Fitting a nanobody to a bacterial oxidoreductase domain

How can a binder grip a surface where small nonpolar patches lie among charged side chains, amides and exposed backbone? Covering nonpolar groups is generally favorable, but each polar group taken out of water needs a new partner. This is the problem posed by a site of helices, loops and strands on a bacterial pyruvate/ketoisovalerate oxidoreductase catalytic domain-containing protein.

Target sequence: METVNIILCGLGGQGILFMTRVLAQSALDKGFNVLGAETHGMAQRGGSVVSHLRIGDVQSSLVKTGSAHFLLALEENEAYRNLPLISHGAQLYVNANPQSFPRKEVKAFLDKREITTRSAPAGTIALDLGAPLCTNLALLGYFTAFNEGPMTQAELRKTIESISPDRFREINLKVFEAGLQKGLEETS

Starting nanobody (VHH, 125 residues): QVQLQESGGGLVQAGGSLRLSCAASGGSFYIDIMGWFRQAPGKEREFVAASLSEDGGTYYADSVRGRFTISRDNAKNTVYLEMNSLKPEDTAVYYCAARVVERRSGPGGRYQLFWGQGTQVTVSS

Co-folded model of the target and the binder:
């Protein structure tokens, strides 16, 4: 049975857990088995947060070193910190300025492992819509634009609509669509 | 393998309309996105519009939103771009693009992006 291993990382308060919940619930609704785990130095703010998400026929919730197929990072230094979890040929999606990410010394490591990196200013996208706390959804929209993951944009959109609190449903969907738009523009 | 054939370009006065079409051929394939990009002289190619196959979602660049409409006929593997209220700034070569998903057995996907030859759209004032 094929298993998809996803690492989501960032800092406390950036919404890693909600982002993980969206992916997990969408996978469950699609009929996949899902296991998840969180590891971090601090639970809420300022510290590193890492969420492990495994989709498919899974026995353990932690992603082993070198086995992650996807890394979604809301903060670029957290992307660097979690590189040891990444497999050869993995896909990285990072909230970062593409002009500055990745650093030259890290690029050689990524190229050697055939790791593809896609960067977008997800924080700026969310801020421009008046919702800086929704950076997680901008990155998620950006991720699904490339259709490389286990769920489509339609499946993720449906889950966001379903599990968002009523007050935030409209803005959550709007920021997700802005991230998706950004990724579609970059497929050229 | 995949070949894209654009048609419908030409010369039109500002405020006028044109309809572009693009047909994909060249074997058995699954196209998850069909869309349009354009390139004006001296500028980089830019996104215009896209149609997603799964949910019929349509996406537009801000500069064309409300004036252009993309539609898709999946049975014919053909995408259309209805361009209304054309402006001189819309003058460009318009390229059809198709994203073809490769068969895969593992996590993650692979795909290729195919381009048409382009069709000239010229909007005179």
């Amino acid at each position: 049975m094929e298993t998809v291993n996803i690492i989501l990382c960032g800092l406390g308060g950036q919404g890693i857990l909600f982002m993980t919940r969206v992916l997990a619930q969408s996978a469950l609704d699609k009929g996949f088995n899902v296991l998840g785990a969180e590891t971090h130095g601090m639970a809420q703010r300022g510290g590193s947060v890492v969420s492990h998400l495994r989709i498919g026929d899974v026995q353990s919730s932690l992603v082993k070193t070198g086995s992650a197929h996807f890394l979604l990072a809301l903060e670029e230094n957290e992307a660097y910190r979690n590189l040891p979890l990444i497999s050869h040929g993995a896909q990285l999606y990072v909230n970062a300025n593409p002009q500055s990410f990745p650093r030259k010394e890290v690029k050689a490591f990524l190229d050697k492992r055939e790791i593809t990196t896609r960067s977008a200013p997800a924080g700026t996208i969310a801020l421009d819509l008046g919702a800086p706390l929704c950076t997680n959804l901008a990155l998620l929209g950006y991720f699904t634009a490339f259709n490389e993951g286990p769920m489509t944009q339609a499946e993720l959109r449906k889950t966001i609509e379903s599990i968002s609190p009523d007050r935030f449903r409209e803005i959550n969907l709007k920021v997700f669509e802005a991230g998706l738009q950004k990724g579609l523009e970059e497929t050229s | 393998q995949v070949q894209l054939q654009e048609s419908g370009g030409g010369l039109v006065q500002a405020g006028g309309s044109l309809r572009l079409s693009c047909a994909a051929s060249g074997g058995s394939f699954y196209i998850d996105i069909m869309g349009w990009f354009r390139q004006a002289p001296g500028k980089e190619r830019e996104f215009v519009a896209a149609s997603l196959s799964e949910d019929g979602g349509t996406y537009y660049a801000d500069s064309v939103r409300g004036r252009f409409t993309i539609s898709r006929d999946n049975a014919k593997n053909t995408v259309y771009l209805e361009m209304n209220s054309l402006k001189p700034e819309d003058t460009a070569v318009y390229y059809c693009a198709a994203r073809v998903v490769e068969r895969r057995s593992g996590p993650g996907g692979r795909y290729q992006l195919f381009w048409g030859q382009g069709t000239q759209v010229t909007v005179s004032s």

All structures and binding outcomes here are computer predictions, not measurements. Numbering runs sequentially along each chain and follows no antibody scheme. At the start, the nanobody's CDR2 loop lies against the target's helices, while CDR3 reaches across the loop around target Glu148. Each trial makes substitutions in the parent, the best nanobody so far, and is compared with it.

Trial 1. Tyr111 in CDR3 hydrogen-bonds to target Arg118 and rests against Phe146 and Glu148. Is predicted binding increased, decreased or unchanged by Y111P?

Result: Greatly increased, and Y111P becomes the parent. Pro111 keeps only the Glu148 contact, but binder Val101 and Arg103 now engage target Asn147, and binder Arg99 reaches target Thr187. Proline restricts the backbone, so it may shape CDR3 in a way that is worth more than the lost aromatic contacts.

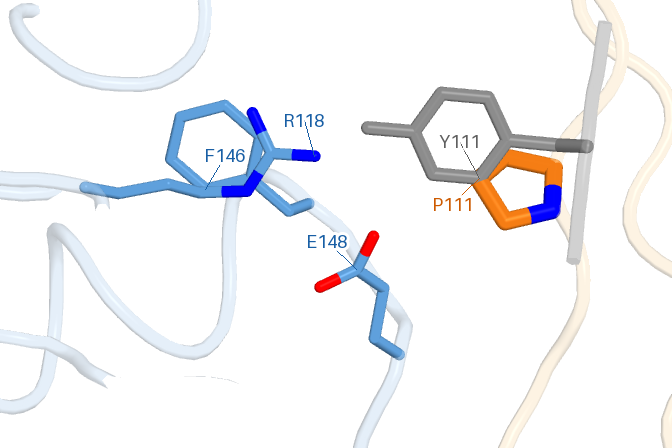
Y111P beside target Arg118, Phe146 and Glu148, with the old side chain gray, the new one orange and target residues blue. Each close-up shows one of several predicted models, with close polar atoms joined by dashes; the text follows the consensus of the predictions, so the two can differ.

Trial 2. In CDR3, Ser105 grazes target Glu2 and Pro107 lies against target His69. Is S105E/P107A expected to gain or lose affinity compared with the parent?

Result: It loses a great deal of predicted affinity. Both new residues only brush target Lys30, and Ala107 trades His69 for faint contacts that include target Gly149 and Pro150. Losing proline may loosen the loop, but the two substitutions cannot be separated.

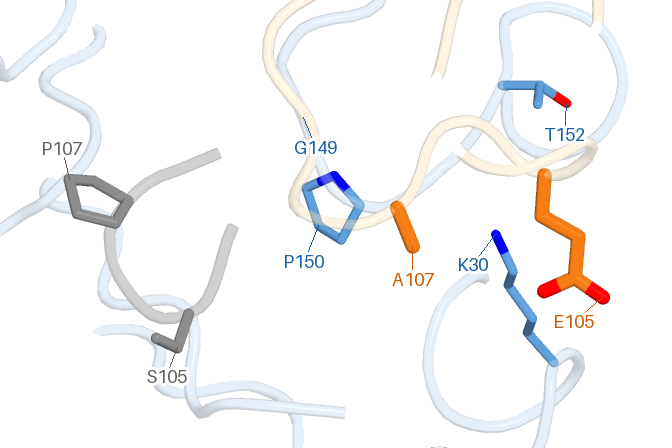
S105E/P107A near target Lys30, Gly149 and Pro150, with the parent laid onto the new pose.

Trial 3. Glu54 in CDR2 hydrogen-bonds to target Thr152 and touches Ala154. Would E54L be a step backward for this binder?

Result: Yes, predicted binding worsens sharply. The variant cannot be placed reliably on the target. Leucine's side chain cannot hydrogen-bond, so it plausibly leaves Thr152 without a partner.

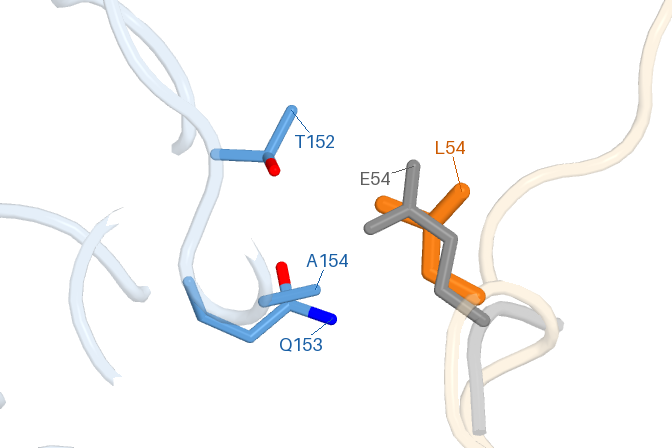
E54L laid onto the parent's pose, near target Thr152, Gln153 and Ala154.

Trial 4. Glutamine preserves the shape of Glu54, the partner of target Thr152, but removes its charge. Would E54Q make modelled binding worse or better?

Result: Much worse, again without a dependable pose. Since glutamine can still hydrogen-bond, the carboxylate itself seems to matter, perhaps as a stronger acceptor. The contacts alone do not explain so large a loss.

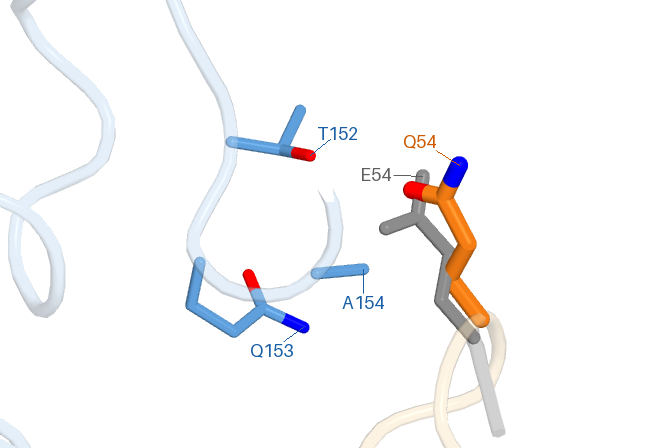
E54Q laid onto the parent's pose, near target Thr152, Gln153 and Ala154.

Trial 5. Gly109 in CDR3 shares a backbone hydrogen bond with target Glu148, while binder Glu54 holds target Thr152. Assume E54Y/G109R is introduced. Is binding predicted to drop?

Result: Yes, it is predicted to drop. Tyr54 finds no lasting contact, Arg109 sits near the like charge of target Lys30, and binder Val101 and Arg103 let go of target Asn147. Both the lost hydrogen bonds and charge repulsion could contribute.

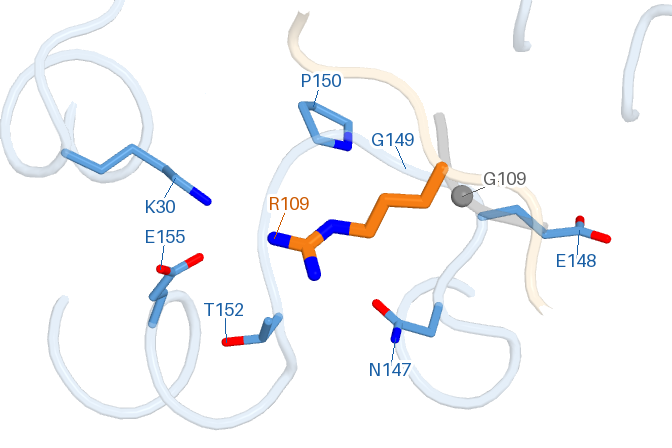
G109R with target residues including Lys30, Asn147 and Glu148.

Trial 6. Tyr59 in CDR2 hydrogen-bonds to target Arg157 and Glu177 and lies on Leu180 and Leu184. Is Y59F likely to hurt the interaction?

Result: Yes, it likely hurts. Phe59 still covers the leucines, but without a hydroxyl it makes neither hydrogen bond. The nanobody shifts, its Asp32 moving from target Asn147 to Gln153 and its Glu54 losing the bond to target Thr152. The hydroxyl probably helps hold the interface in register.

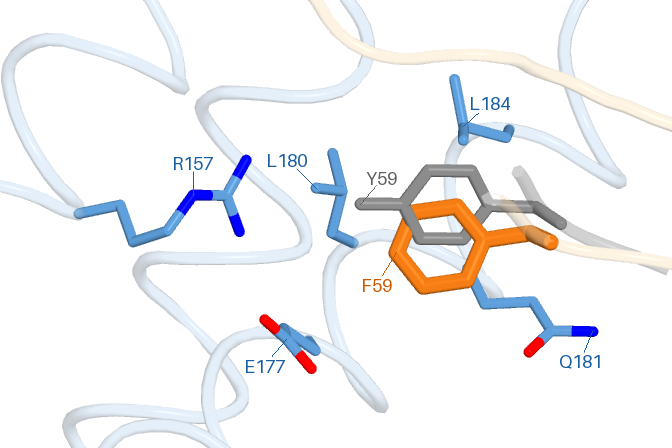
Y59F among target Arg157, Glu177, Leu180, Gln181 and Leu184.

Trial 7. Binder Leu52, in CDR2, touches target Gln153, while binder Glu54 and Pro107 meet target Thr152 and His69, respectively. Does L52F/E54R/P107L increase predicted binding, decrease it or leave it unchanged?

Result: It decreases it greatly. Phe52 adds target Leu184, Arg54 bonds to target Asn147 and Gly149 but nears Lys30, and Leu107 adds target Phe70. However, the pose moves and binder Tyr59 loses both hydrogen bonds. The new contacts apparently cannot repay the displaced ones.

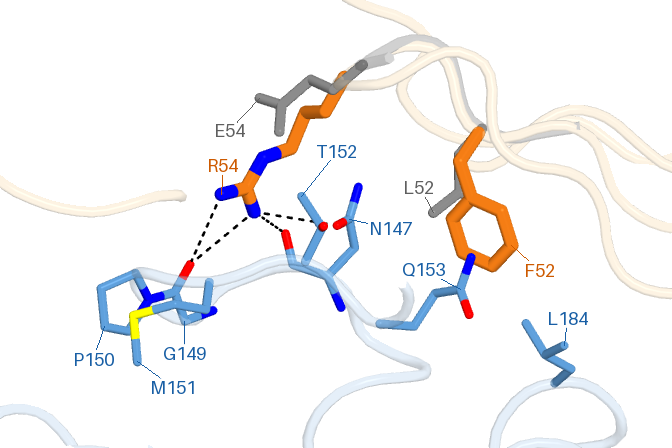
L52F/E54R near target Asn147, Thr152, Gln153 and Leu184, with the parent laid onto the new pose.

Trial 8. The parent still has Leu52 against target Gln153. Is L52F alone expected to gain or lose affinity?

Result: It gains predicted affinity, and the parent becomes L52F/Y111P. Phe52 spans target Gln153 and Leu184, binder Phe47 also reaches that leucine, and binder Asp55 bonds to the glutamine. The larger ring probably fills space that leucine leaves open. This suggests that the loss in trial 7 involves E54R, P107L or both.

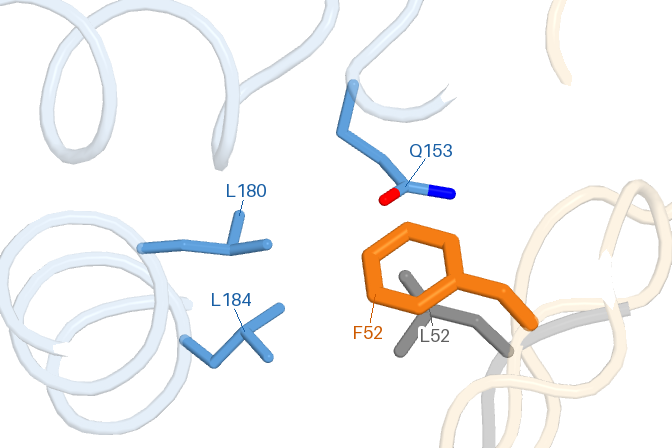
L52F beside target Gln153, Leu180 and Leu184.

Trial 9. Arg103 in CDR3 hydrogen-bonds to target Asn147 and the backbone of Gly149. Would R103V be a step backward?

Result: Yes, a large one in predicted binding, and no convincing pose emerges. Valine is short and has no side-chain donor, so it presumably releases this tether to the target loop.

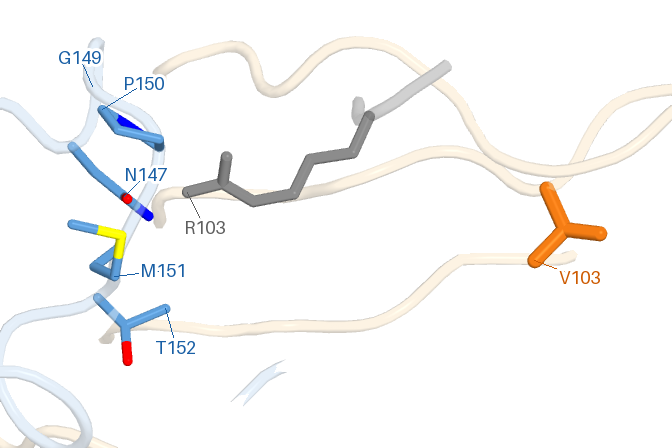
R103V laid onto the parent's pose, near target Asn147 and Gly149.

Trial 10. In CDR3, Gly109 bonds to the backbone of target Glu148, Pro111 leans on that same residue, and Leu113 touches target Ser188. Would G109A/P111Y/L113V make modelled binding worse or better?

Result: Far worse, with the placement too uncertain to assign contacts. Restoring Tyr111 undoes the favorable substitution of trial 1 and is a reasonable suspect, although the other two may contribute.

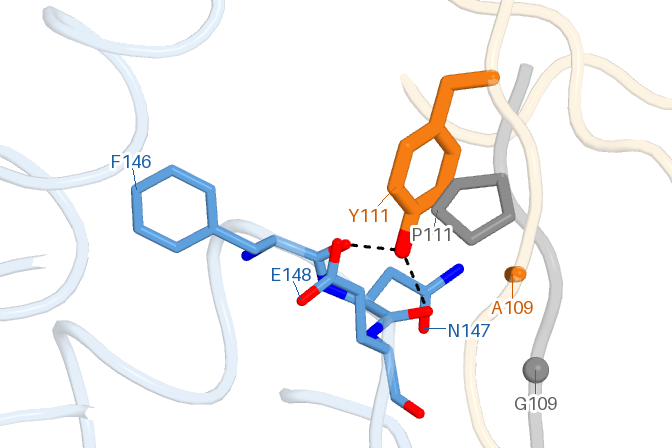
G109A/P111Y beside target Phe146, Asn147 and Glu148.

Trial 11. Binder Phe52 bridges target Gln153 and Leu184, and Val101 in CDR3 touches target Asn147. If F52P/V101I is introduced, is binding predicted to drop?

Result: Yes, steeply, and the variant has no well-defined pose. Proline removes the aromatic ring and may distort CDR2, while isoleucine may crowd Asn147. Either could be responsible.

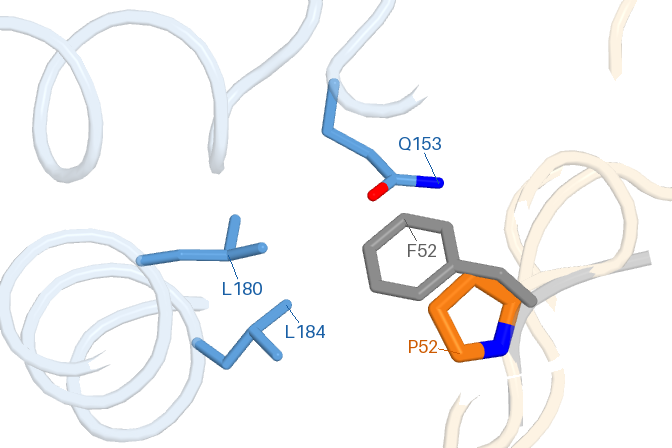
F52P laid onto the parent's pose, near target Gln153, Leu180 and Leu184.

Trial 12. In this parent, Ser105 of CDR3 only skims target Met1. Is S105A likely to hurt the interaction?

Result: No, predicted binding stays about the same, and the parent is kept. Ala105 brushes target Glu2, so the serine hydroxyl seems dispensable. Binder Arg103 loses its bond to target Gly149 at little apparent cost.

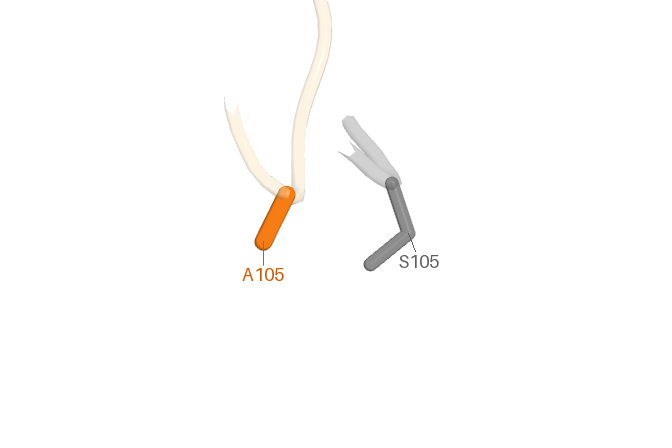
S105A, with no target residue close enough to be drawn.

Trial 13. Binder Arg103 reaches target Asn147 and Gly149 with a flexible, charged side chain. Is predicted binding increased, decreased or unchanged by R103Y?

Result: Greatly decreased, with no trustworthy pose. Tyrosine offers bulk and a hydroxyl, yet suffers as valine does. This parent appears to depend on arginine's reach, charge or multiple donors.

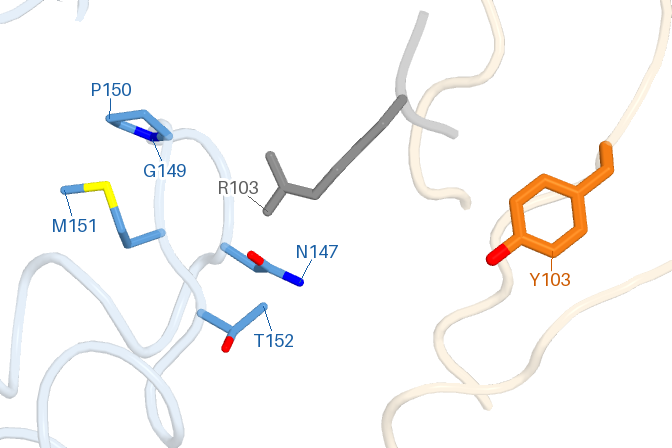
R103Y laid onto the parent's pose, near target Asn147 and Gly149.

Trial 14. Binder Pro107 now nestles among target Glu2, Val4, Phe32, Ile55 and Pro150. Is P107G expected to gain or lose affinity?

Result: It loses predicted affinity heavily and cannot be positioned with confidence. Glycine takes the ring out of a largely nonpolar patch and frees the backbone, so both packing and loop shape probably suffer.

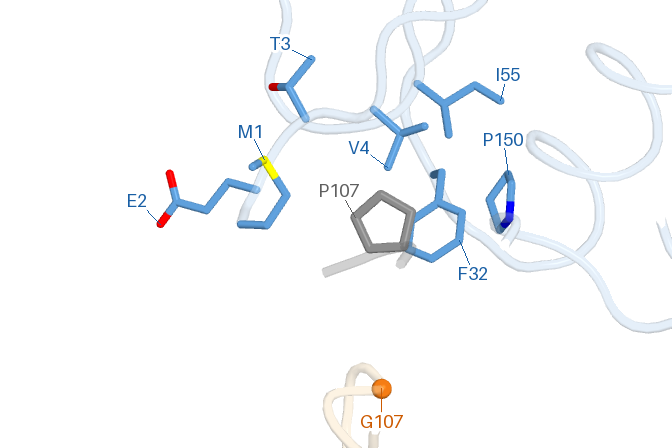
P107G laid onto the parent's pose, near target Val4, Phe32, Ile55 and Pro150.

Trial 15. Asp55 in CDR2 forms a salt bridge with target Arg157, bonds to Gln153 and touches Ala154. In CDR3, Arg99 and Gly109 bond to the backbones of target Ala145 and Glu148, respectively. Would D55N/R99I/G109L be a step backward?

Result: Yes, predicted binding worsens greatly, leaving no reliable pose. Asn55 lacks the charge for a salt bridge, Ile99 lacks a side-chain donor, and Leu109 adds bulk beside a backbone pairing. Any of these could explain the loss.

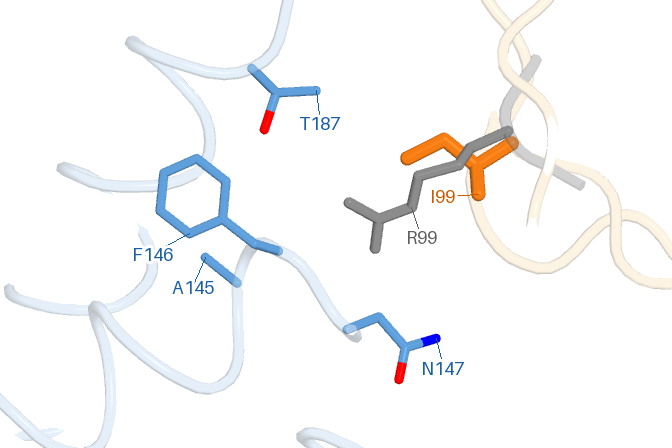
R99I laid onto the parent's pose, near target Ala145, Phe146, Asn147 and Thr187.

Trial 16. Binder Gly109 holds target Glu148 through its backbone, and binder Leu113 rests on target Ser188. Would G109N/L113V make modelled binding worse or better?

Result: Better, and both substitutions join the parent. Asn109 keeps the backbone bond, presses against Glu148 and adds hydrogen bonds to the backbones of target Asn147 and Gly149, while binder Arg103 gives up its bonds to those residues. Val113 only grazes target Thr187 and Ser188. The small amide seems well suited to this exposed backbone, though its effect is not isolated.

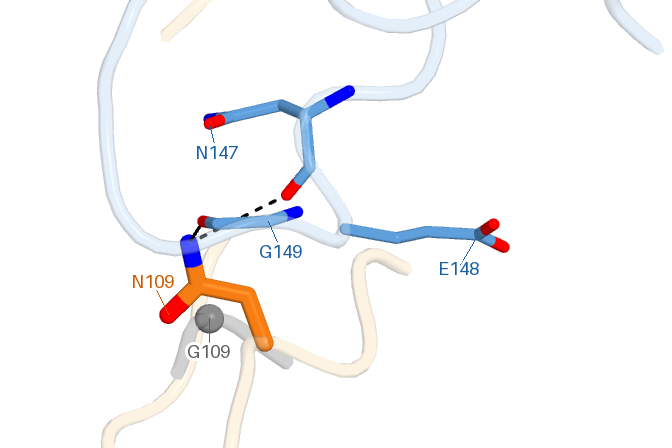
G109N beside target Asn147, Glu148 and Gly149.

Trial 17. Binder Tyr59 still bonds to target Arg157 and Glu177, and binder Pro107 again lies on target His69. Is Y59F/P107I likely to hurt the interaction?

Result: Yes, it likely does. Ile107 keeps the His69 contact and Phe59 keeps the ring's packing, but the hydroxyl's bonds vanish and binder Asn109 loses part of its hold on the target loop. The missing hydroxyl is a probable cause, given trial 6, and isoleucine may add to the cost.

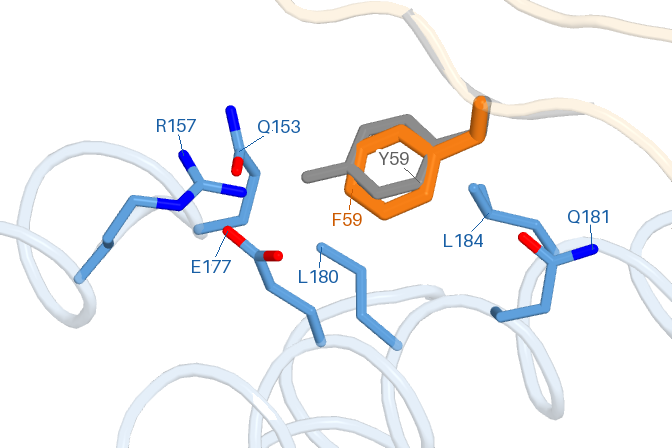
Y59F with target residues including Arg157, Glu177, Leu180 and Leu184.

Trial 18. Gly57 in CDR2 has no stable contact. In CDR3, Ser105 grazes target Glu2, and Gly108 skims target Val4, Phe70 and Glu148. Is predicted binding increased, decreased or unchanged by G57R/S105T/G108I?

Result: Increased, and all three are carried forward. Arg57 forms a salt bridge with target Glu177 and lies against target Arg157 despite their like charges. Ile108 covers target His69, Phe70 and Gln91, binder Arg110 gains a bond to the backbone of target Gly89, and Thr105 remains peripheral. The side chains replacing the two glycines plausibly supply the gain, but neither is tested alone.

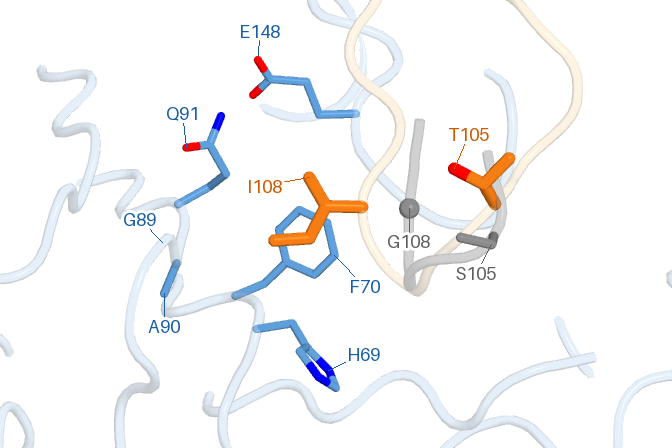
S105T/G108I with target residues including His69, Phe70, Gly89 and Gln91.

The best design overall is L52F/G57R/S105T/G108I/G109N/Y111P/L113V. It is predicted to bind far better than the starting nanobody, and its interface is modelled with confidence.

Final sequence: QVQLQESGGGLVQAGGSLRLSCAASGGSFYIDIMGWFRQAPGKEREFVAASFSEDGRTYYADSVRGRFTISRDNAKNTVYLEMNSLKPEDTAVYYCAARVVERRTGPINRPQVFWGQGTQVTVSS

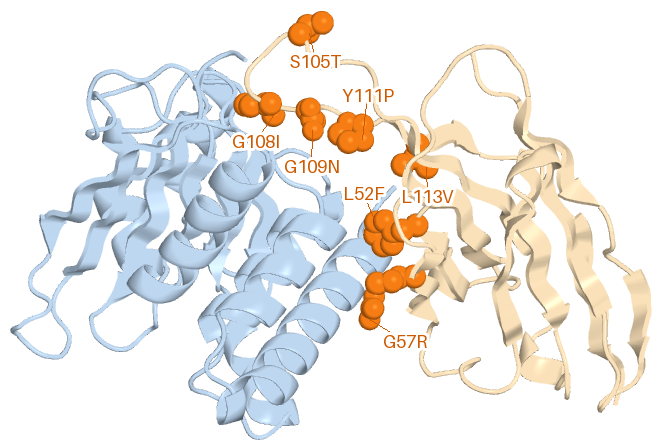
The whole final complex, with the target pale blue, the binder pale orange and side chains that differ from the start as orange spheres.

What, then, does this target want from a binder? Against its helices, the predictions favor aromatic packing bordered by specific polar partners. In CDR2 that means phenylalanine at 52 to reach target Leu184, glutamate at 54 for target Thr152, and tyrosine at 59 to link target Arg157 and Glu177. The salt bridges from binder Asp55 and Arg57 fit this pattern, although their support comes only from combined substitutions.

In CDR3, the predictions favor prolines at 107 and 111, probably for loop shape as well as packing, and arginine at 103, at least while 109 is glycine. With less certainty, they favor arginine at 99 and asparagine at 109 to bond with the target's exposed backbone, and isoleucine at 108 to cover target His69 and Phe70. Position 105 appears to tolerate small neutral side chains.

The predictions argue against removing the carboxylate at 54, the hydroxyl at 59 or the ring at 107, and more tentatively against placing positive charge near target Lys30. New contacts seem to help most when the polar anchors of CDR2 stay in place.